User: The target is a DUF192 domain-containing protein: MKNLNKKAREVCLTTPHGTDFRVKLAGTALRRLRGLFFSDAPALMIVPCSSVHSIGFNRPLEVAYIDKDGQVLTVKDLKPWNMHMPVRNAHAVLEANPGLLGQWGIDQGARIILAEET

The starting minibinder is: MSREERIERLKREIEELLEILREKSPAAYRHFLKQYRIVVEAGDEHAEEALRKVRSSIRFVLNNPSFYKMFDIFSKYPFY

Predicted starting complex, target first:
Amino acid sequence: MKNLNKKAREVCLTTPHGTDFRVKLAGTALRRLRGLFFSDAPALMIVPCSSVHSIGFNRPLEVAYIDKDGQVLTVKDLKPWNMHMPVRNAHAVLEANPGLLGQWGIDQGARIILAEET
Amino acid sequence: MSREERIERLKREIEELLEILREKSPAAYRHFLKQYRIVVEAGDEHAEEALRKVRSSIRFVLNNPSFYKMFDIFSKYPFY
């Protein structure tokens, strides 16, 4: 995750078992706000980030906390109008609609790496 | 009421709420002030809806003061 281009609008990621997926990237303040309030996207990656909240949202999310090496430290549910405590060593967050992280094989202990864009 | 008038009313209400929040939680104040400024500076077709969400978020935090400590903790970390 350290080599991530925070200016990009999306990022392509790979799990260790070879599943590629694309998510919108919130690497700037404006993109973070637009992703939180206006995006119909099913998932959003936020970097740098060690905690998120859902104040202003009426929908639940699942949140994967990821360290600088791409290791998924934990996956936590985020209820509407709530906050998570900061997660130690988290460097990025992948938040998604319920069920989507499971479809991607993302759970605690998974390793996510930056896929090359061609 | 015109869209322009609704937006100006929202701005006044948010600024009033922000002044109240500033006295109770400087950390939460800084967080929502940043959101407010981003929405105003963007000034796009989503401005009215975004301002309503900012207003609702500030009202919620003011009604749930247990979050003040969490904002204090979060100001030490990358937080969104």
């Amino acid at each position: 995750m350290k080599n991530l281009n925070k200016k990009a609008r999306e990022v392509c990621l790979t799990t260790p078992h070879g599943t590629d997926f694309r998510v919108k990237l919130a690497g700037t303040a404006l993109r973070r706000l637009r992703g939180l309030f206006f995006s119909d996207a099913p998932a959003l990656m936020i970097v740098p980030c060690s905690s998120v909240h859902s104040i202003g949202f009426n929908r639940p999310l699942e949140v994967a906390y990821i360290d600088k090496d791409g290791q998924v430290l934990t996956v936590k549910d985020l209820k509407p109008w709530n906050m998570h405590m900061p997660v130690r060593n988290a460097h990025a967050v992948l938040e998604a609609n319920p069920g989507l992280l499971g479809q991607w094989g993302i759970d605690q202990g998974a390793r996510i790496i930056l896929a090359e864009e061609t | 009421m015109s869209r322009e008038e609704r937006i100006e009313r929202l701005k006044r209400e948010i600024e009033e709420l922000l002044e109240i929040l500033r006295e109770k939680s400087p950390a939460a104040y800084r967080h929502f002030l940043k959101q407010y400024r981003i929405v105003v500076e963007a000034g796009d077709e989503h401005a009215e809806e975004a301002l309503r969400k900012v207003r609702s978020s500030i009202r919620f935090v003011l009604n749930n003061p247990s979050f003040y400590k969490m904002f204090d903790i979060f100001s030490k970390y990358p937080f969104y």

Advisor: Every structure and outcome here comes from computation rather than experiment.

User: What do K53F and F71L do in the first trial?

Advisor: The pair ranks worse than the start. Binder Lys53 originally rests against target Phe37, and binder Phe71 against target Ile55 and Met83. The variant cannot be placed reliably, so contacts cannot explain the drop.

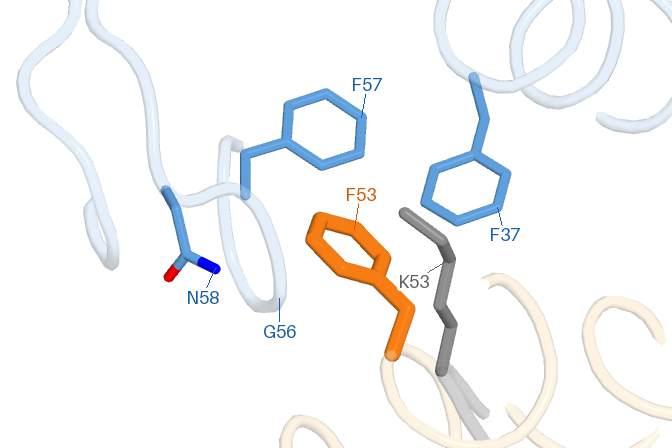
K53F near target Phe37 and Gly56, with the old side chain gray, the new one orange and target residues blue. In every panel, a dashed line is a polar contact in that particular model; the description keeps to bonds found in a majority of the models.

User: What about R9E with V54I?

Advisor: The ranking hardly moves, so the start remains the running best. Binder position 9 makes no lasting contact either way. Ile54 meets target Phe37, which valine only grazes, without evident benefit.

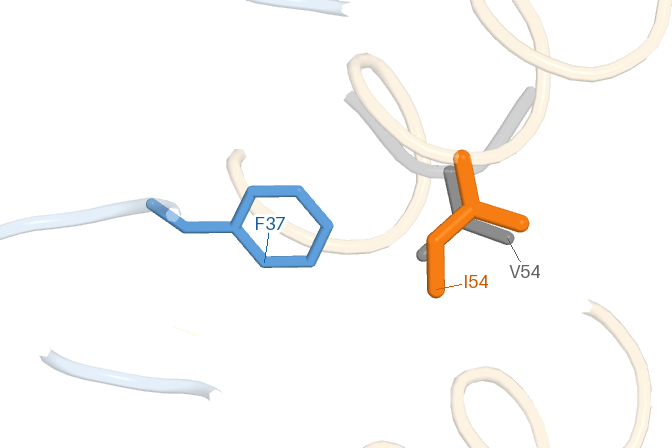
V54I beside target Phe37.

User: And Q35L with I38E?

Advisor: This ranks far better and becomes the running best. Binder Leu35 lies against target Ala29 and Leu30, whereas glutamine meets Leu33. Binder Ile38 touches all three; Glu38 keeps Leu30 and hydrogen-bonds to its backbone. Binder Tyr80 also gains a hydrogen bond to target Gly27's backbone. Nonpolar packing beside a hydrogen-bond acceptor plausibly suits the start of this target helix, though neither mutation is tested alone.

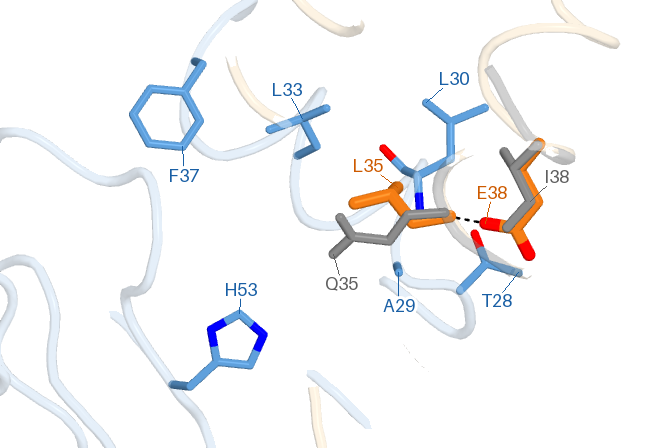
I38E and Q35L near target Ala29, Leu30 and Leu33.

User: How do F67M and Y80R fare?

Advisor: They rank worse. Binder Arg80 keeps tyrosine's hydrogen bonds but loses its packing against target Gly27, Thr28 and Ala29. Binder Met67 still touches target Met83 and adds Ile55. Losing the ring at 80 may be the cost, but the effects are not separated.

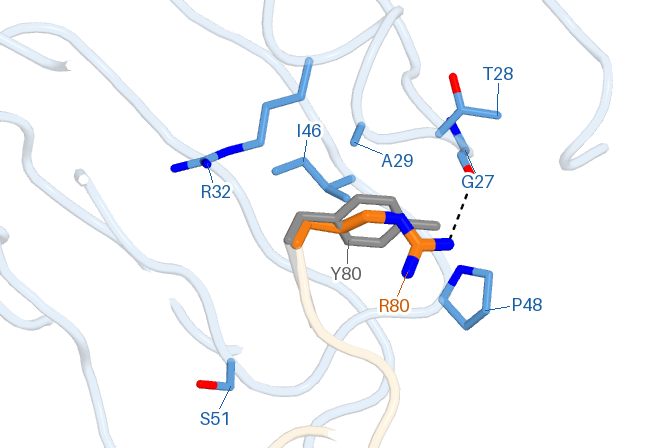
Y80R near target Gly27, Thr28, Ala29 and Ile46.

User: What happens with D44Y and F60D?

Advisor: The design ranks far worse. Binder Tyr44 touches target Arg34 and Phe38 but gives up aspartate's salt bridge to Arg34. Binder Phe60 covers target Ile55 and Trp81, while Asp60 reaches only Trp81. Breaking a charge pair and putting a charge against nonpolar groups could both hurt.

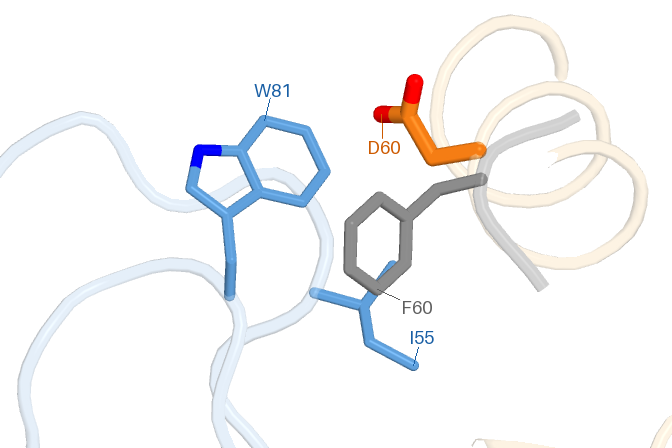
F60D beside target Ile55 and Trp81.

User: And Y77H alone?

Advisor: It ranks about the same and is not kept. Either ring in this binder loop leans on target Pro86.

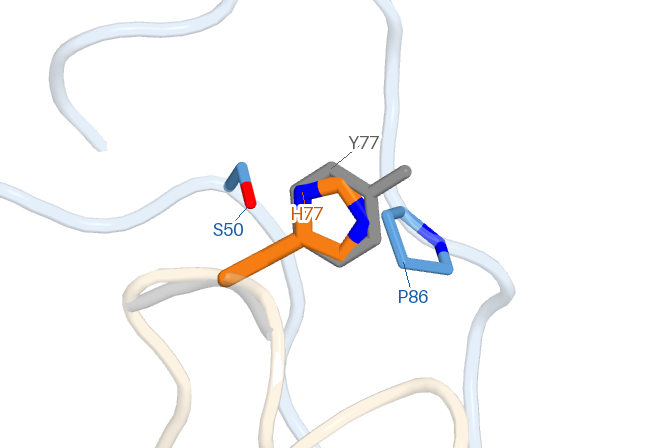
Y77H near target Ser50 and Pro86.

User: What does E49R do?

Advisor: The ranking is essentially unchanged. Like glutamate, binder Arg49 touches target Phe38, and it adds a hydrogen bond to target Phe37's backbone. The sign of the charge seems to matter little here.

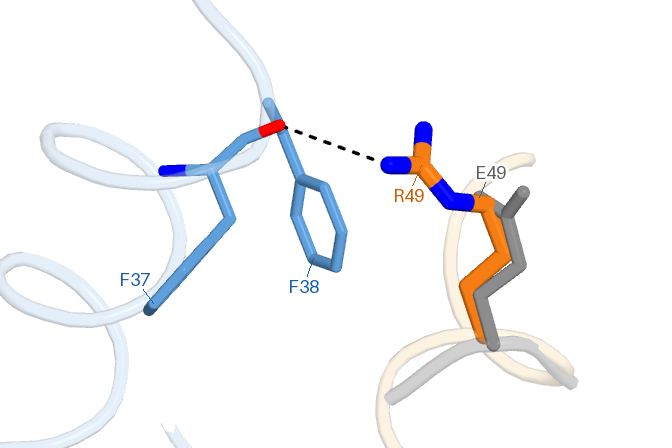
E49R beside target Phe37 and Phe38.

User: How about E38M with Y80M?

Advisor: Together they rank far worse. Binder Met38 touches target Ala29 and Leu33 but cannot make glutamate's hydrogen bond to Leu30, and binder Leu35 loses its packing. Binder Met80 retains backbone pairing with target Ser51 and His53 but leaves the stretch from Gly27 to Ala29. Two anchors appear to loosen at once.

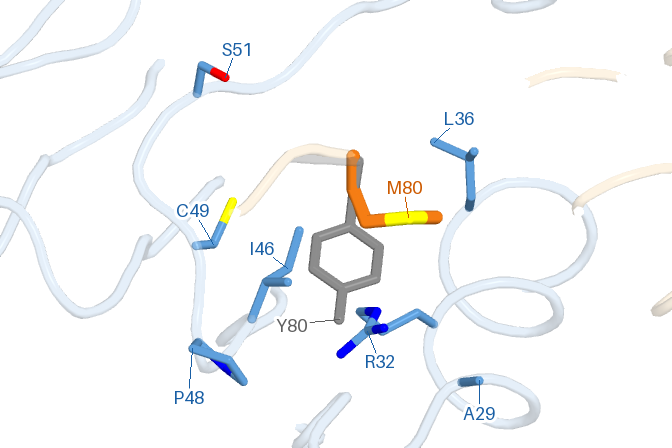
Y80M near target Arg32, Ile46 and Ser51.

User: And Y77W with Y80W?

Advisor: That trial also ranks far worse. Binder Trp77 still meets target Pro86, but binder Trp80 only skims the surface, losing tyrosine's hydrogen bonds, including the backbone pairing with target Ser51 and His53. The larger ring probably fits poorly at 80.

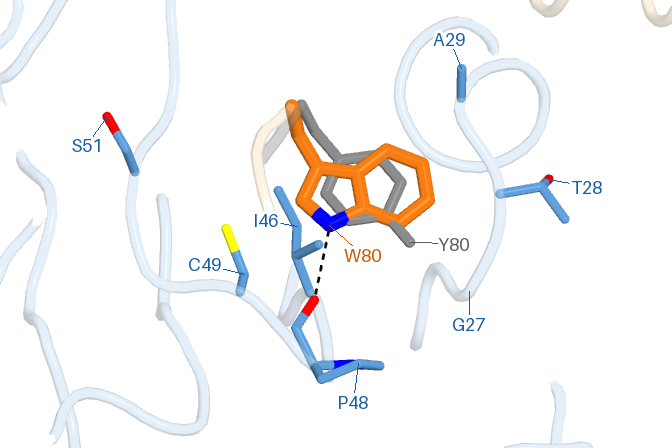
Y80W near target Gly27, Ile46, Cys49 and Ser51.

User: What comes of E49L?

Advisor: It ranks roughly level with the running best. Binder Leu49 contacts target Phe38 as glutamate does, and making that contact more hydrophobic brings no clear gain.

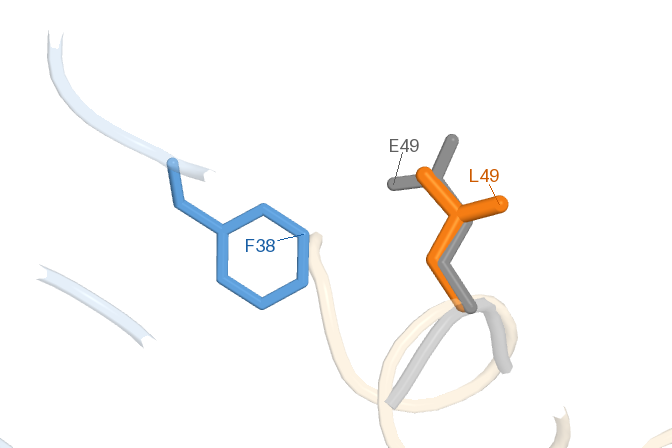
E49L beside target Phe38.

User: And E49Y?

Advisor: This mutation ranks worse. Binder Tyr49 also contacts target Phe38, but binder Ala50 no longer does. Since arginine and leucine are tolerated, the broad, rigid ring may be displacing its neighbour's contact.

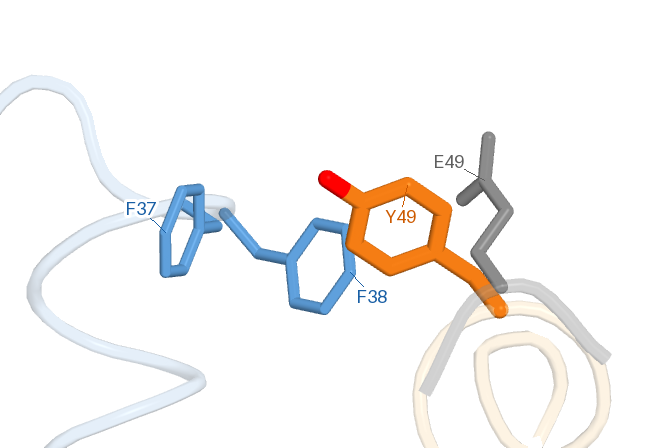
E49Y beside target Phe37 and Phe38.

User: What about K53I with P78N?

Advisor: The pair ranks better, and both mutations join the running best. Binder Ile53 keeps lysine's contact with target Phe37 and adds Gly56. Binder Asn78 retains proline's contacts with target Pro48, Cys49 and Ser50, adding a backbone hydrogen bond to Ser51. A nonpolar partner for Phe37 or a more flexible tail could help; this trial cannot say which.

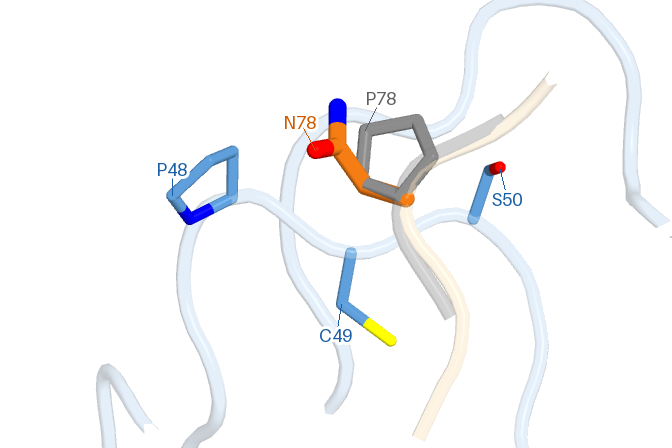
P78N near target Pro48, Cys49 and Ser50.

User: How does Y77H do on this background?

Advisor: Again it ranks about the same, so the binder keeps Tyr77. Histidine preserves the contact with target Pro86, suggesting that either ring serves.

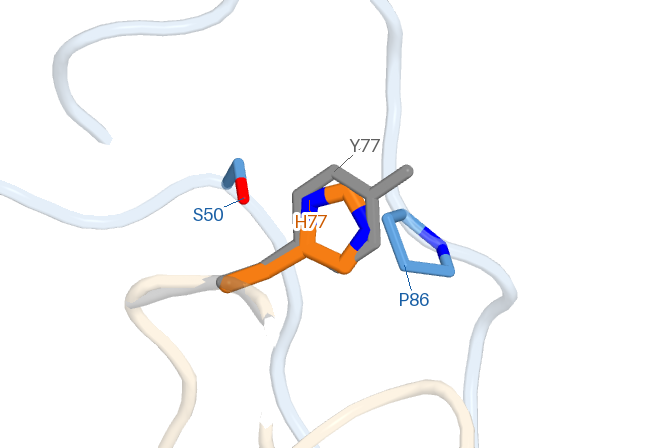
Y77H beside target Ser50 and Pro86.

User: And E38I with Y80I?

Advisor: This variant ranks worse. Binder Ile38 touches target Leu30 without glutamate's hydrogen bond. Binder Ile80 meets only target Arg32, giving up tyrosine's packing and its bonds to Gly27, Ser51 and His53. Hydrophobic contact alone seems a poor substitute for this pair.

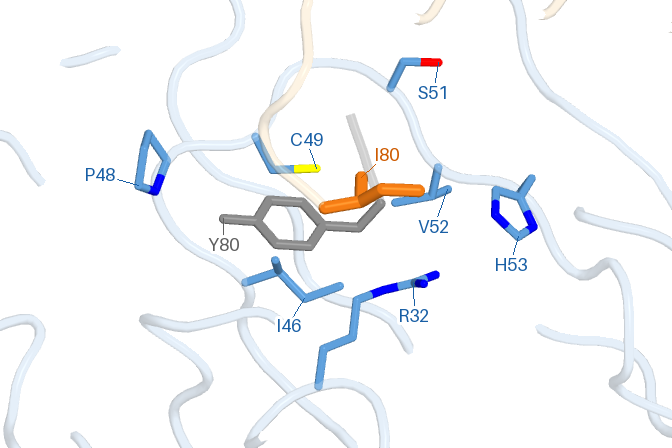
Y80I near target Arg32, Ser51 and His53.

User: What does F74A do?

Advisor: It ranks better and is carried forward. Binder Phe74 lies across target Met83, His84, Met85 and Pro86, while Ala74 scarcely reaches the target. Elsewhere, binder Phe32 gains contact with target His53, and binder Phe67 with target Asn82. Removing bulk may let the surrounding interface settle, though the local contacts alone do not explain the gain.

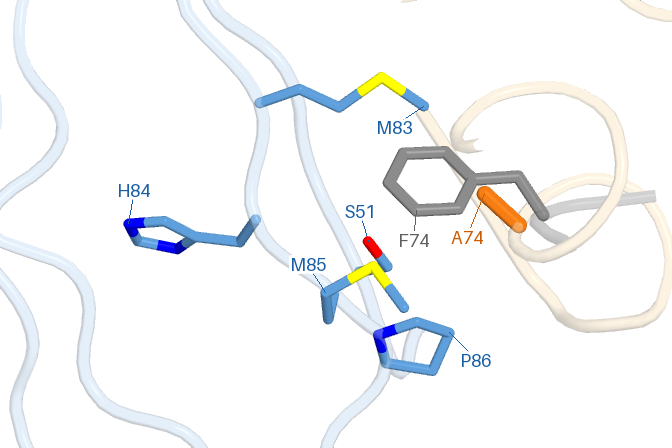
F74A near target Met83, His84, Met85 and Pro86.

User: And F60V?

Advisor: Valine ranks worse. Binder Val60 keeps phenylalanine's contact with target Ile55 but loses Trp81. Aspartate keeps only the opposite contact, so this position seems to need a side chain large enough to span both.

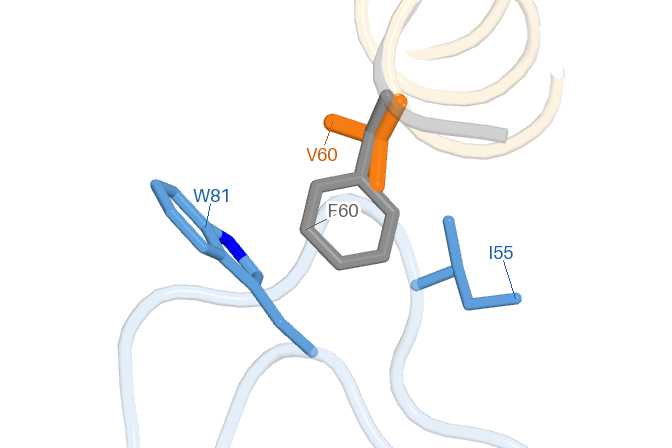
F60V beside target Ile55 and Trp81.

User: How do E49A and N78P fare?

Advisor: They rank about the same and are not kept. Binder Ala49 still touches target Phe38. Binder Pro78 loses a hydrogen bond to target Ser50 but retains backbone pairing with Ser50 and Ser51, so that pairing apparently does not require asparagine.

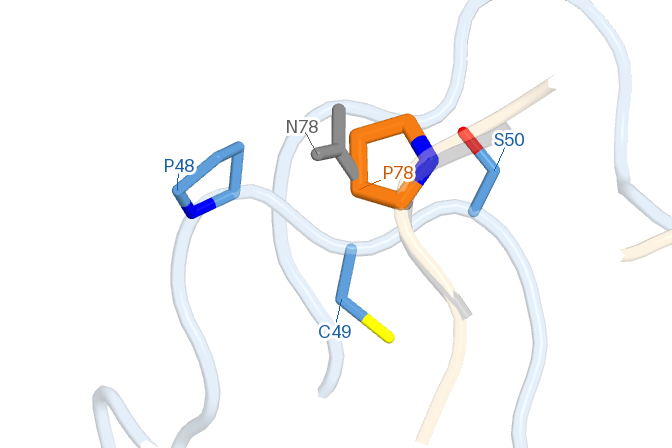
N78P near target Pro48, Cys49 and Ser50.

User: Which design is best overall?

Advisor: The one carrying Q35L, I38E, K53I, F74A and P78N. It ranks far better than the start, and its interface is predicted with confidence.

Its sequence is: MSREERIERLKREIEELLEILREKSPAAYRHFLKLYREVVEAGDEHAEEALRIVRSSIRFVLNNPSFYKMFDIASKYNFY

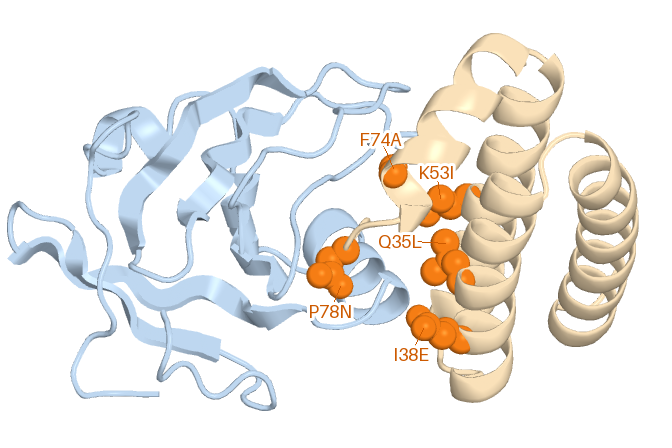
The final complex, with the target pale blue, the binder pale orange and side chains that differ from the start as orange spheres.

User: What does this target want from a binder?

Advisor: The predictions favor a binder tail whose backbone pairs with target Ser50, Ser51 and His53, ending in a Tyr80 that packs against target Ile46 and hydrogen-bonds to Gly27. They also favor binder Leu35 with Glu38, combining nonpolar packing on the target helix with a hydrogen bond to Leu30's backbone.

Elsewhere, the preferred binder has a large aromatic, Phe60, spanning target Ile55 and Trp81, and a small alanine at 74. It sets nonpolar Ile53 against target Phe37, Phe71 against target Ile55 and Met83, and acidic Asp44 opposite target Arg34, although those three are tested only in paired mutations. Binder position 77 accepts tyrosine or histidine, 78 appears to accept asparagine or proline, and 49 tolerates either charge or an aliphatic side chain.

The predictions argue against tyrosine at binder position 49 and a small or acidic residue at 60. Replacing binder Glu38 or Tyr80 also looks risky: every such variant ranks worse, although each carries a second mutation.